# Side-chain replacements in a minibinder against a TIGR00725 family protein

The target was a protein of the TIGR00725 family. Its site combined a helical surface with neighbouring loops that offered aromatic side chains and accessible backbone groups.

Target sequence: MQIAVIGQAERSDLKELIAYEVGQHIARKGGILITGGMGGVMEACAKGAKSEGGQTVGILPVYEKEKGNRFLDIIIPSGLGHARNALVVSSADVVIAIGGEYGTLSEISIALKLEKNVITLQSWDIPQLKTIKADNPKEAVKLAYQLAEE

Starting binder, 63 residues: GEEGDAGFLEEDLDGEEYSRFADDFLARFEEEADDSELSREILRMYKEVFDEVKAEFAREAAQ

All structures were computed, and every binding outcome was inferred from them without measurement.

The binder began with a long N-terminal loop, which ran past target Gly100 and Trp124 to Ile126. Its first helix set aromatic residues against target His82, Tyr102, Leu105 and Ser106. Its second helix stretched from target Leu80 across Ile110 and Lys113 to Gln128. All replacements below were in the binder, and each variant was made from, and compared with, the running best.

## The N-terminal loop and the helical face

The variant p.Phe8His + p.Glu11Gln improved predicted binding and became the running best. Binder Phe8 had rested on target Gly100, whereas His8 formed a backbone hydrogen bond with target Lys15. Binder Gln11 kept the contacts with target Trp124 and Asp125 and added a hydrogen bond to the Gly100 backbone. An amide can donate a hydrogen bond where a carboxylate cannot, which may have helped, although neither replacement was tested alone.

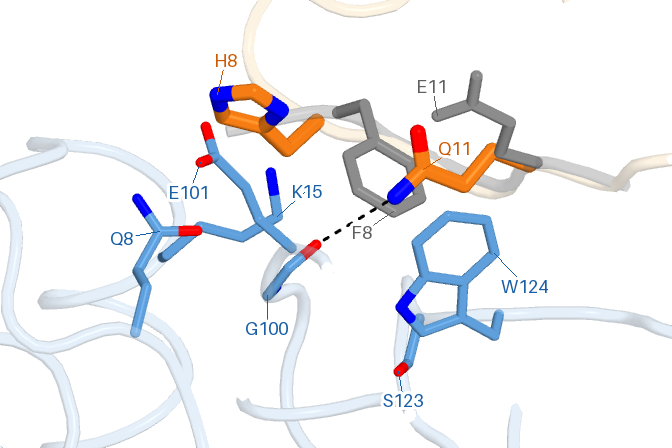
The replacements p.Phe8His + p.Glu11Gln, with old side chains gray, new ones orange and target residues, including Lys15, Gly100 and Trp124, blue. Dashes in these pictures mark polar contacts in a single prediction; the text counts only contacts that most of the models share.

With p.Phe29Trp + p.Phe50Arg, predicted binding was greatly reduced. Binder Phe29 had lain against target His82 and Ala83, and binder Phe50 against target Ser109. The variant could not be placed reliably, so crowding by the indole and burial of a charge remained only possible explanations.

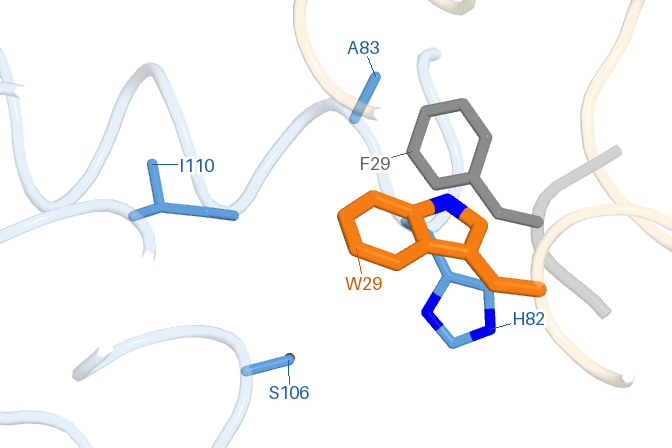
Binder p.Phe29Trp beside target His82, Ala83, Ser106 and Ile110.

The pair p.Glu52Gln + p.Phe57Leu was predicted to impair binding severely. It removed the charge that binder Glu52 had paired with target Lys113 and the ring that had covered target Ile126 and Gln128. Either loss could have mattered, but no dependable complex emerged.

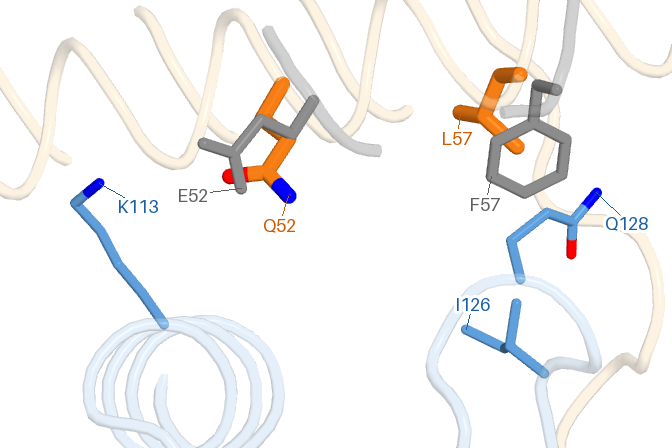
Binder p.Glu52Gln + p.Phe57Leu with target Lys113, Ile126 and Gln128.

For p.Leu9Phe + p.Phe50Tyr + p.Glu52Asp, predicted binding fell sharply. The original residues had contacted target Gln122, Ser109 and Lys113, respectively, and the new arrangement was uncertain. Even such conservative changes alter geometry: aspartate shortens the reach of a salt bridge, and a tyrosine hydroxyl needs both room and a partner.

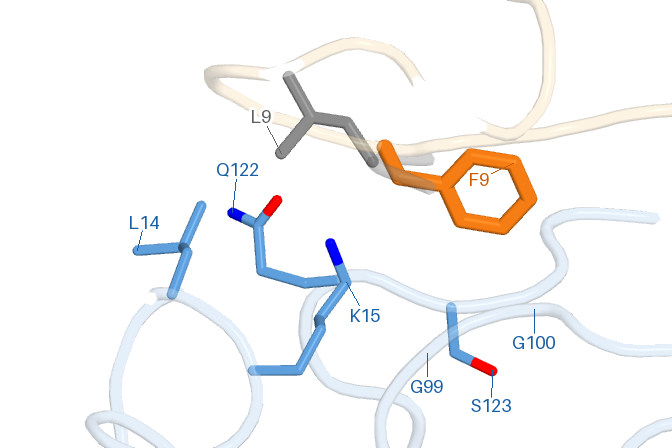
Binder p.Leu9Phe near target Leu14, Lys15 and Gln122.

Combining p.Asp12Leu + p.Glu48Arg + p.Glu56Phe greatly reduced predicted binding. Binder Asp12 and Glu56 had touched target Ile126 and Gln128, respectively, while binder Glu48 had formed a salt bridge with target Lys113. Placing arginine beside that lysine plausibly introduced repulsion, though the model was too uncertain to show it.

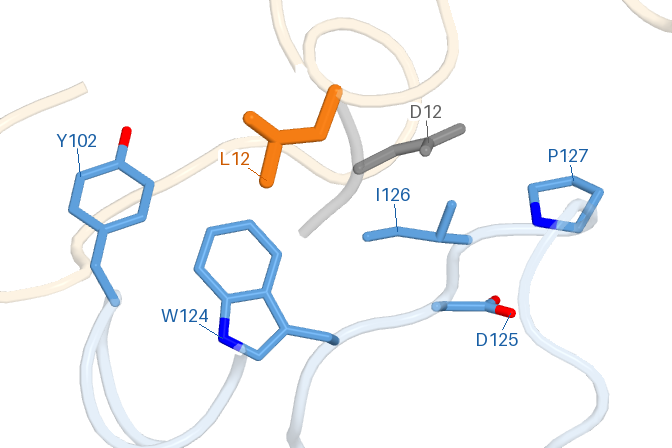
Binder p.Asp12Leu, laid onto the earlier design's pose, near target Trp124, Asp125 and Ile126.

## Around target Trp124 and the adjacent helix

The variant p.Glu2Phe + p.Asp12Thr was predicted to improve binding and was carried forward. Binder Glu2 had lacked a steady partner, but Phe2 settled against the rings of target Tyr102 and Trp124. Binder Thr12 exchanged packing on target Ile126 for a hydrogen bond to the Asp125 backbone. Added aromatic contact and less negative charge near that aspartate could both have contributed.

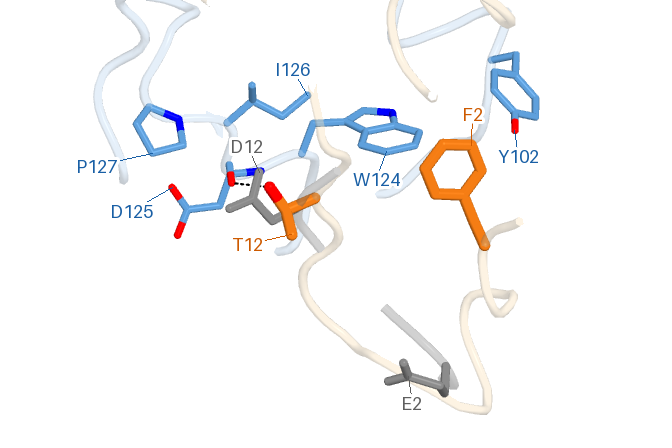
Binder p.Glu2Phe + p.Asp12Thr with target Tyr102, Trp124 and Asp125.

With p.Glu3Leu + p.Gln11Ala + p.Tyr18Trp, predicted binding improved, giving a new running best. Binder Ala11 replaced the hydrogen bond to target Gly100 with packing, and its backbone now paired with target Ser123 as well as Asp125. Binder Trp18 gave up tyrosine's hydrogen bond to target Ser109 but reached Leu129 alongside Leu105, a nonpolar patch suited to a large ring. Binder Leu3 made no steady contact. Elsewhere, binder Leu9 gained a backbone hydrogen bond with target Gln122, and binder Met45 regained contact with target Ile110.

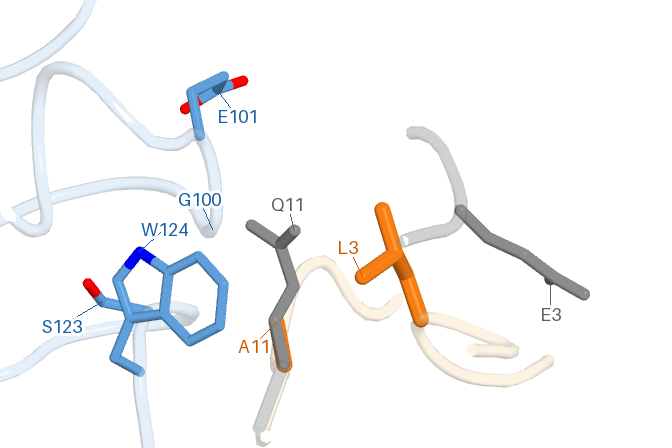
Binder p.Glu3Leu + p.Gln11Ala with target Gly100, Ser123 and Trp124.

Introducing p.Ala11Arg + p.Ile42Phe + p.Glu48Gln strongly reduced predicted binding. Binder Arg11 hydrogen-bonded to the target Gly100 backbone, but the loop lost its backbone bonds to target Gln122 and Ser123. Binder Gln48 only grazed target Lys113, without the salt bridge, while binder Phe42 retained target Ala83 and Ala86 as partners. The lost polar contacts offered the most direct explanation.

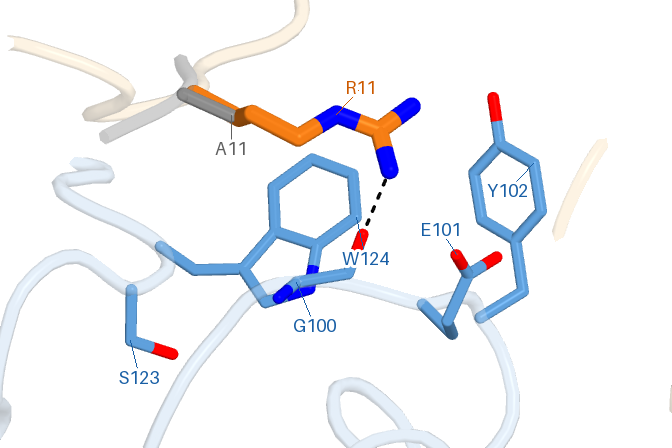
Binder p.Ala11Arg beside target Gly100, Ser123 and Trp124.

The set p.Phe21Tyr + p.Tyr46Phe + p.Glu48Met was predicted to impair binding greatly, and its placement was unresolved. Binder Phe21 had fitted among target Tyr102, Leu105 and Ser106, where an added hydroxyl might not be accommodated. Binder Tyr46 had lain on target Ser106 and Ile110. Methionine also could not reproduce the salt bridge to target Lys113.

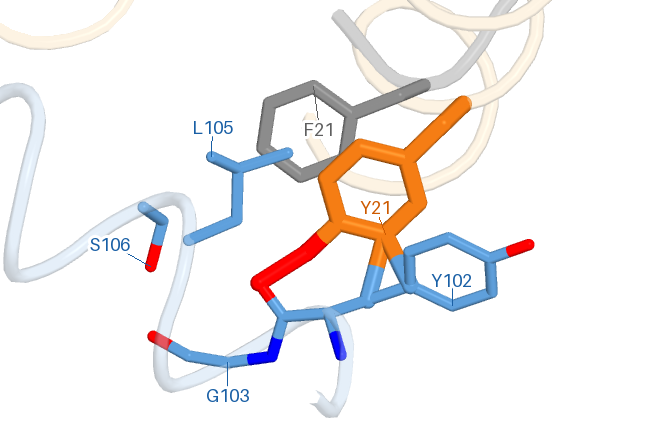
Binder p.Phe21Tyr among target Tyr102, Leu105 and Ser106.

After p.Glu10Asp + p.Ser39Lys + p.Phe57Leu, predicted binding was much reduced. Binder Asp10 preserved the salt bridge with target Lys133 but left Gln122, and the neighbouring loop lost hydrogen bonds to target Gln122 and Asp125. Binder Leu57 no longer reached target Ile126. New packing between binder Lys39 and target Leu80 apparently did not compensate.

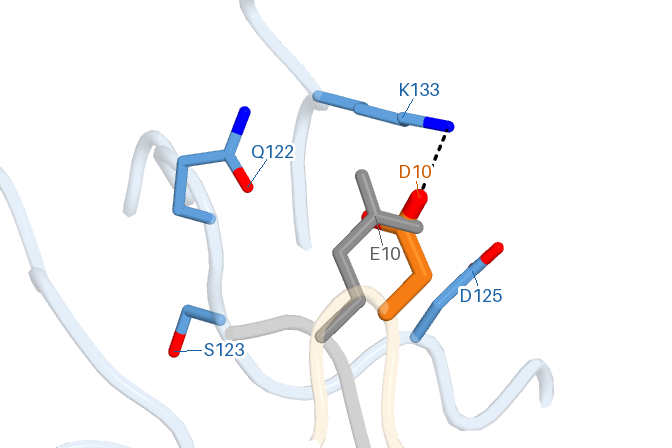
Binder p.Glu10Asp near target Gln122, Asp125 and Lys133.

The pair p.Glu10Phe + p.Ala11Phe left predicted binding essentially unchanged and was not retained. Binder Phe10 lay against target Asp125, removing a close approach of like charges but also the salt bridge with target Lys133. Binder Phe11 spread across target Gly99, Gly100, Ser123 and Trp124 with its backbone bonds intact. Gains and losses may have balanced, and bulk itself appeared tolerable at binder position 11.

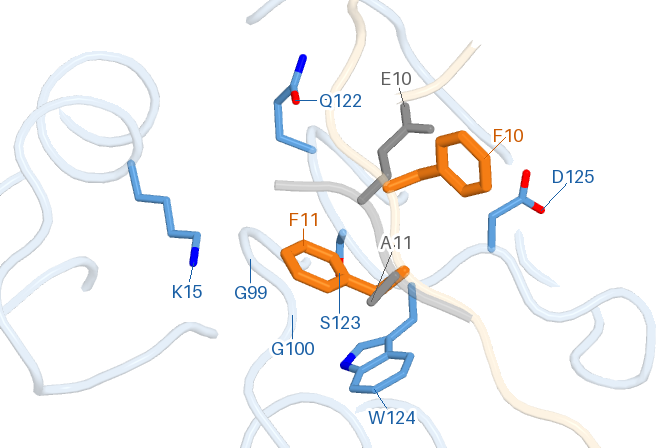
Binder p.Glu10Phe + p.Ala11Phe with target Gly100, Ser123, Trp124 and Asp125.

## The target's Leu80 to Ala83 edge and the flanking contacts

With p.Phe21Met + p.Leu38Asn + p.Phe50Ala, predicted binding dropped steeply. The replaced side chains had covered the target's Tyr102, Leu105 and Ser106 patch, its Leu80 and its Ser109, respectively. No reliable pose was obtained, but removing rings and making a leucine polar probably cost hydrophobic packing.

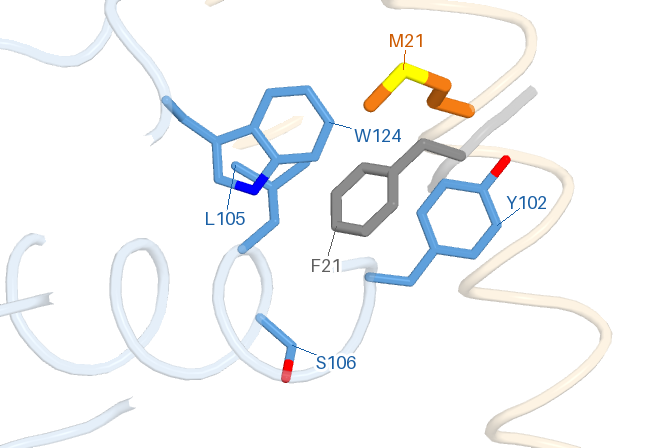
Binder p.Phe21Met with target Tyr102, Leu105, Ser106 and Trp124.

The variant p.Glu32Lys + p.Phe50Ile + p.Phe57Glu greatly reduced predicted binding and left the binder's position uncertain. Binder Glu32 had touched target His82, and binder Phe50 target Ser109. A carboxylate in place of binder Phe57 would seem a poor partner for nonpolar target Ile126, although its effect could not be separated from the others.

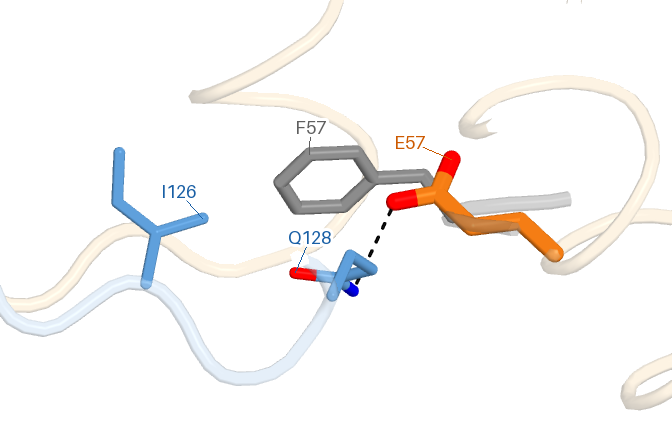
Binder p.Phe57Glu beside target Ile126 and Gln128.

Combining p.His8Asn + p.Glu31Arg + p.Ala33Gln improved predicted binding, and all three were carried forward. Binder Ala33, between the helices, had made no steady contact, whereas Gln33 hydrogen-bonded to the backbone of target Leu80, His82 and Ala83. An amide that both donates and accepts suits exposed backbone, making this a plausible, though not isolated, source of the gain. Binder Asn8 only brushed target Gln122, to which His8 had by then been hydrogen-bonded, and binder position 31 still lacked a steady partner. Binder Phe2 also gained packing on target Asn136 and Pro137, and binder Leu3 on target Ile18.

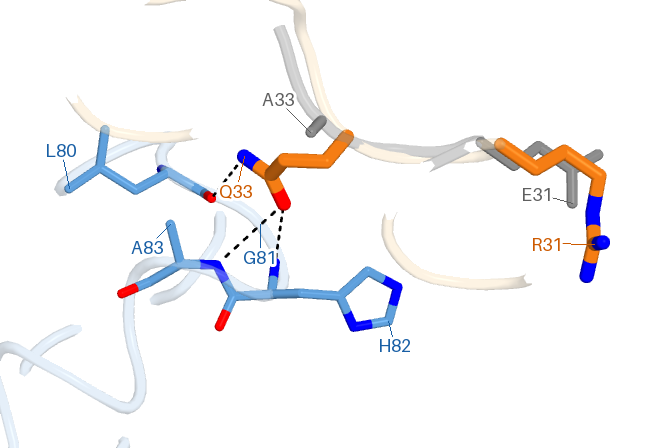
Binder p.Glu31Arg + p.Ala33Gln with target Leu80, Gly81, His82 and Ala83.

The set p.Leu13Lys + p.Gln33Trp + p.Met45Leu was predicted to impair binding severely, with no trustworthy complex. It put a charge where binder Leu13 had met target Trp124 and Ile126, and removed the amide of binder Gln33. It also substituted a branched chain for binder Met45, which had spanned target Ile110, Lys113 and Leu114. Any of these could have been responsible.

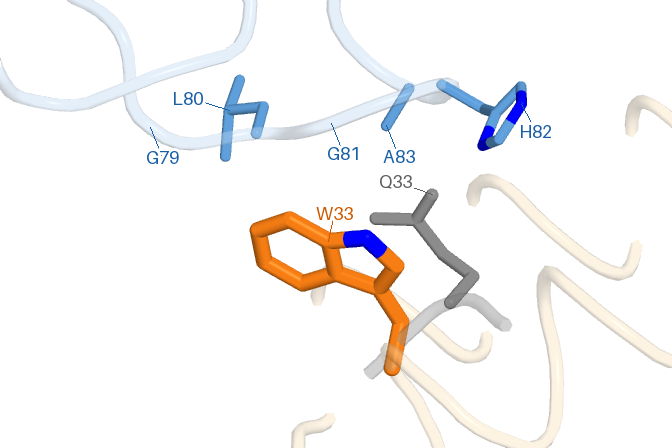
Binder p.Gln33Trp beside target Gly79 through Ala83.

For p.Leu9His + p.Leu13His, predicted binding was greatly reduced and the pose shifted. Binder Leu9 had nestled against target Leu14, Lys15 and Gln122, and binder Leu13 against target Trp124 and Ile126. The more polar histidines made only glancing contacts, and binder Phe2 and Leu3 also lost packing. This suggested that one or both leucines anchored the loop.

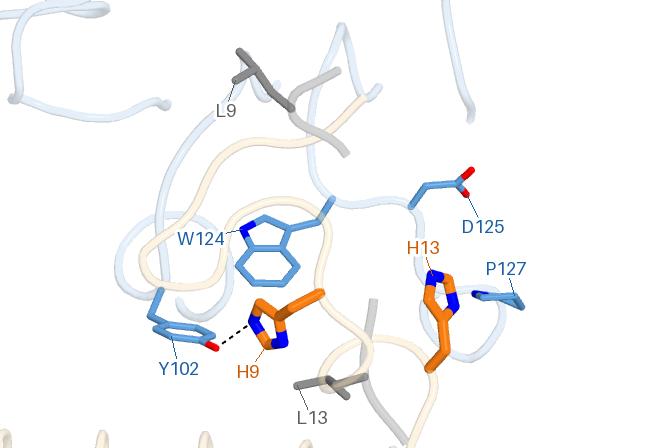
Binder p.Leu9His + p.Leu13His near target Trp124, Asp125 and Pro127, with the old binder laid onto the new pose.

Introducing p.Gln33Arg + p.Leu38Pro + p.Phe50Ile sharply reduced predicted binding, and the new contacts could not be assigned. Binder Gln33 and Leu38 had both engaged target Leu80, while binder Phe50 had covered target Ser109. Arginine lacks glutamine's side-chain acceptor, proline may have distorted the second helix, and isoleucine may have filled the ring's space poorly.

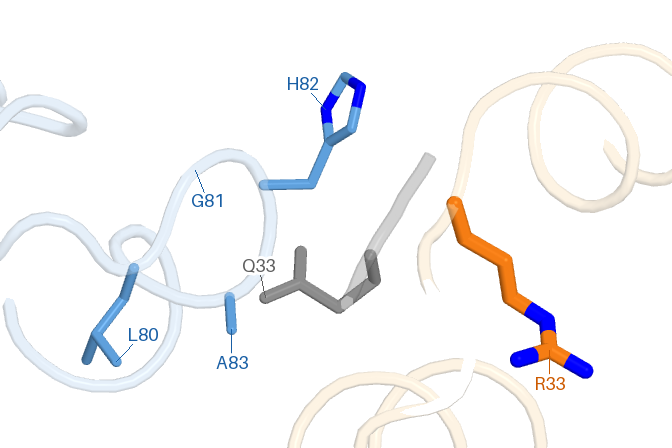
Binder p.Gln33Arg beside target Leu80 through Ala83.

With p.Phe2Met + p.Leu13Pro + p.Phe57Tyr, predicted binding was much reduced. Binder Phe2 had rested on target Glu21, Asn136 and Pro137, but Met2 found no steady partner, and binder Leu3 lost target Leu14, Ile18 and Gln122. Binder Pro13 still touched target Trp124 and Ile126, whereas binder Tyr57 kept only target Gln128. Release of the N-terminus probably contributed.

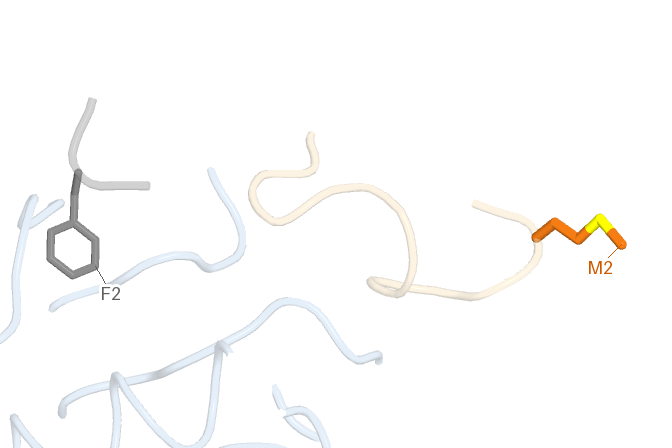
Binder p.Phe2Met, with the old binder laid onto the new pose and no target residue close enough to draw.

## The interface as a whole

The best design overall came from the p.His8Asn + p.Glu31Arg + p.Ala33Gln variant. Relative to the start, it carried p.Glu2Phe + p.Glu3Leu + p.Phe8Asn + p.Glu11Ala + p.Asp12Thr + p.Tyr18Trp + p.Glu31Arg + p.Ala33Gln. Its predicted binding was greatly improved, and its interface was modelled with confidence.

Final binder: GFLGDAGNLEATLDGEEWSRFADDFLARFEREQDDSELSREILRMYKEVFDEVKAEFAREAAQ

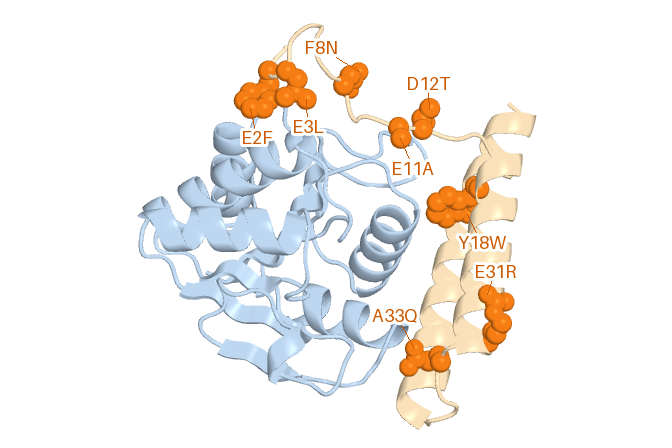
The final complex, with the target pale blue, the binder pale orange and side chains that differ from the start as orange spheres.

The predictions favored a binder loop held by hydrophobic side chains at positions 2, 3, 9 and 13, with hydrogen bonds along target Gln122 to Asp125. Alanine or phenylalanine at binder position 11 supported that backbone pairing, with threonine at 12 beside it. On the binder helices, they favored aromatic residues at 18, 21, 29, 46, 50 and 57, nonpolar residues at 38, 42 and 45, and glutamates at 48 and 52 facing target Lys113. Glutamine at binder position 33 suited the backbone around target His82.

The predictions disfavored variants that neutralized or reversed those glutamates, put polar residues in place of binder Leu9 or Leu13, or replaced binder Phe21, Gln33, Phe50 or Phe57. Because replacements were always made in groups, these preferences were inferences from combinations rather than proven effects of single residues.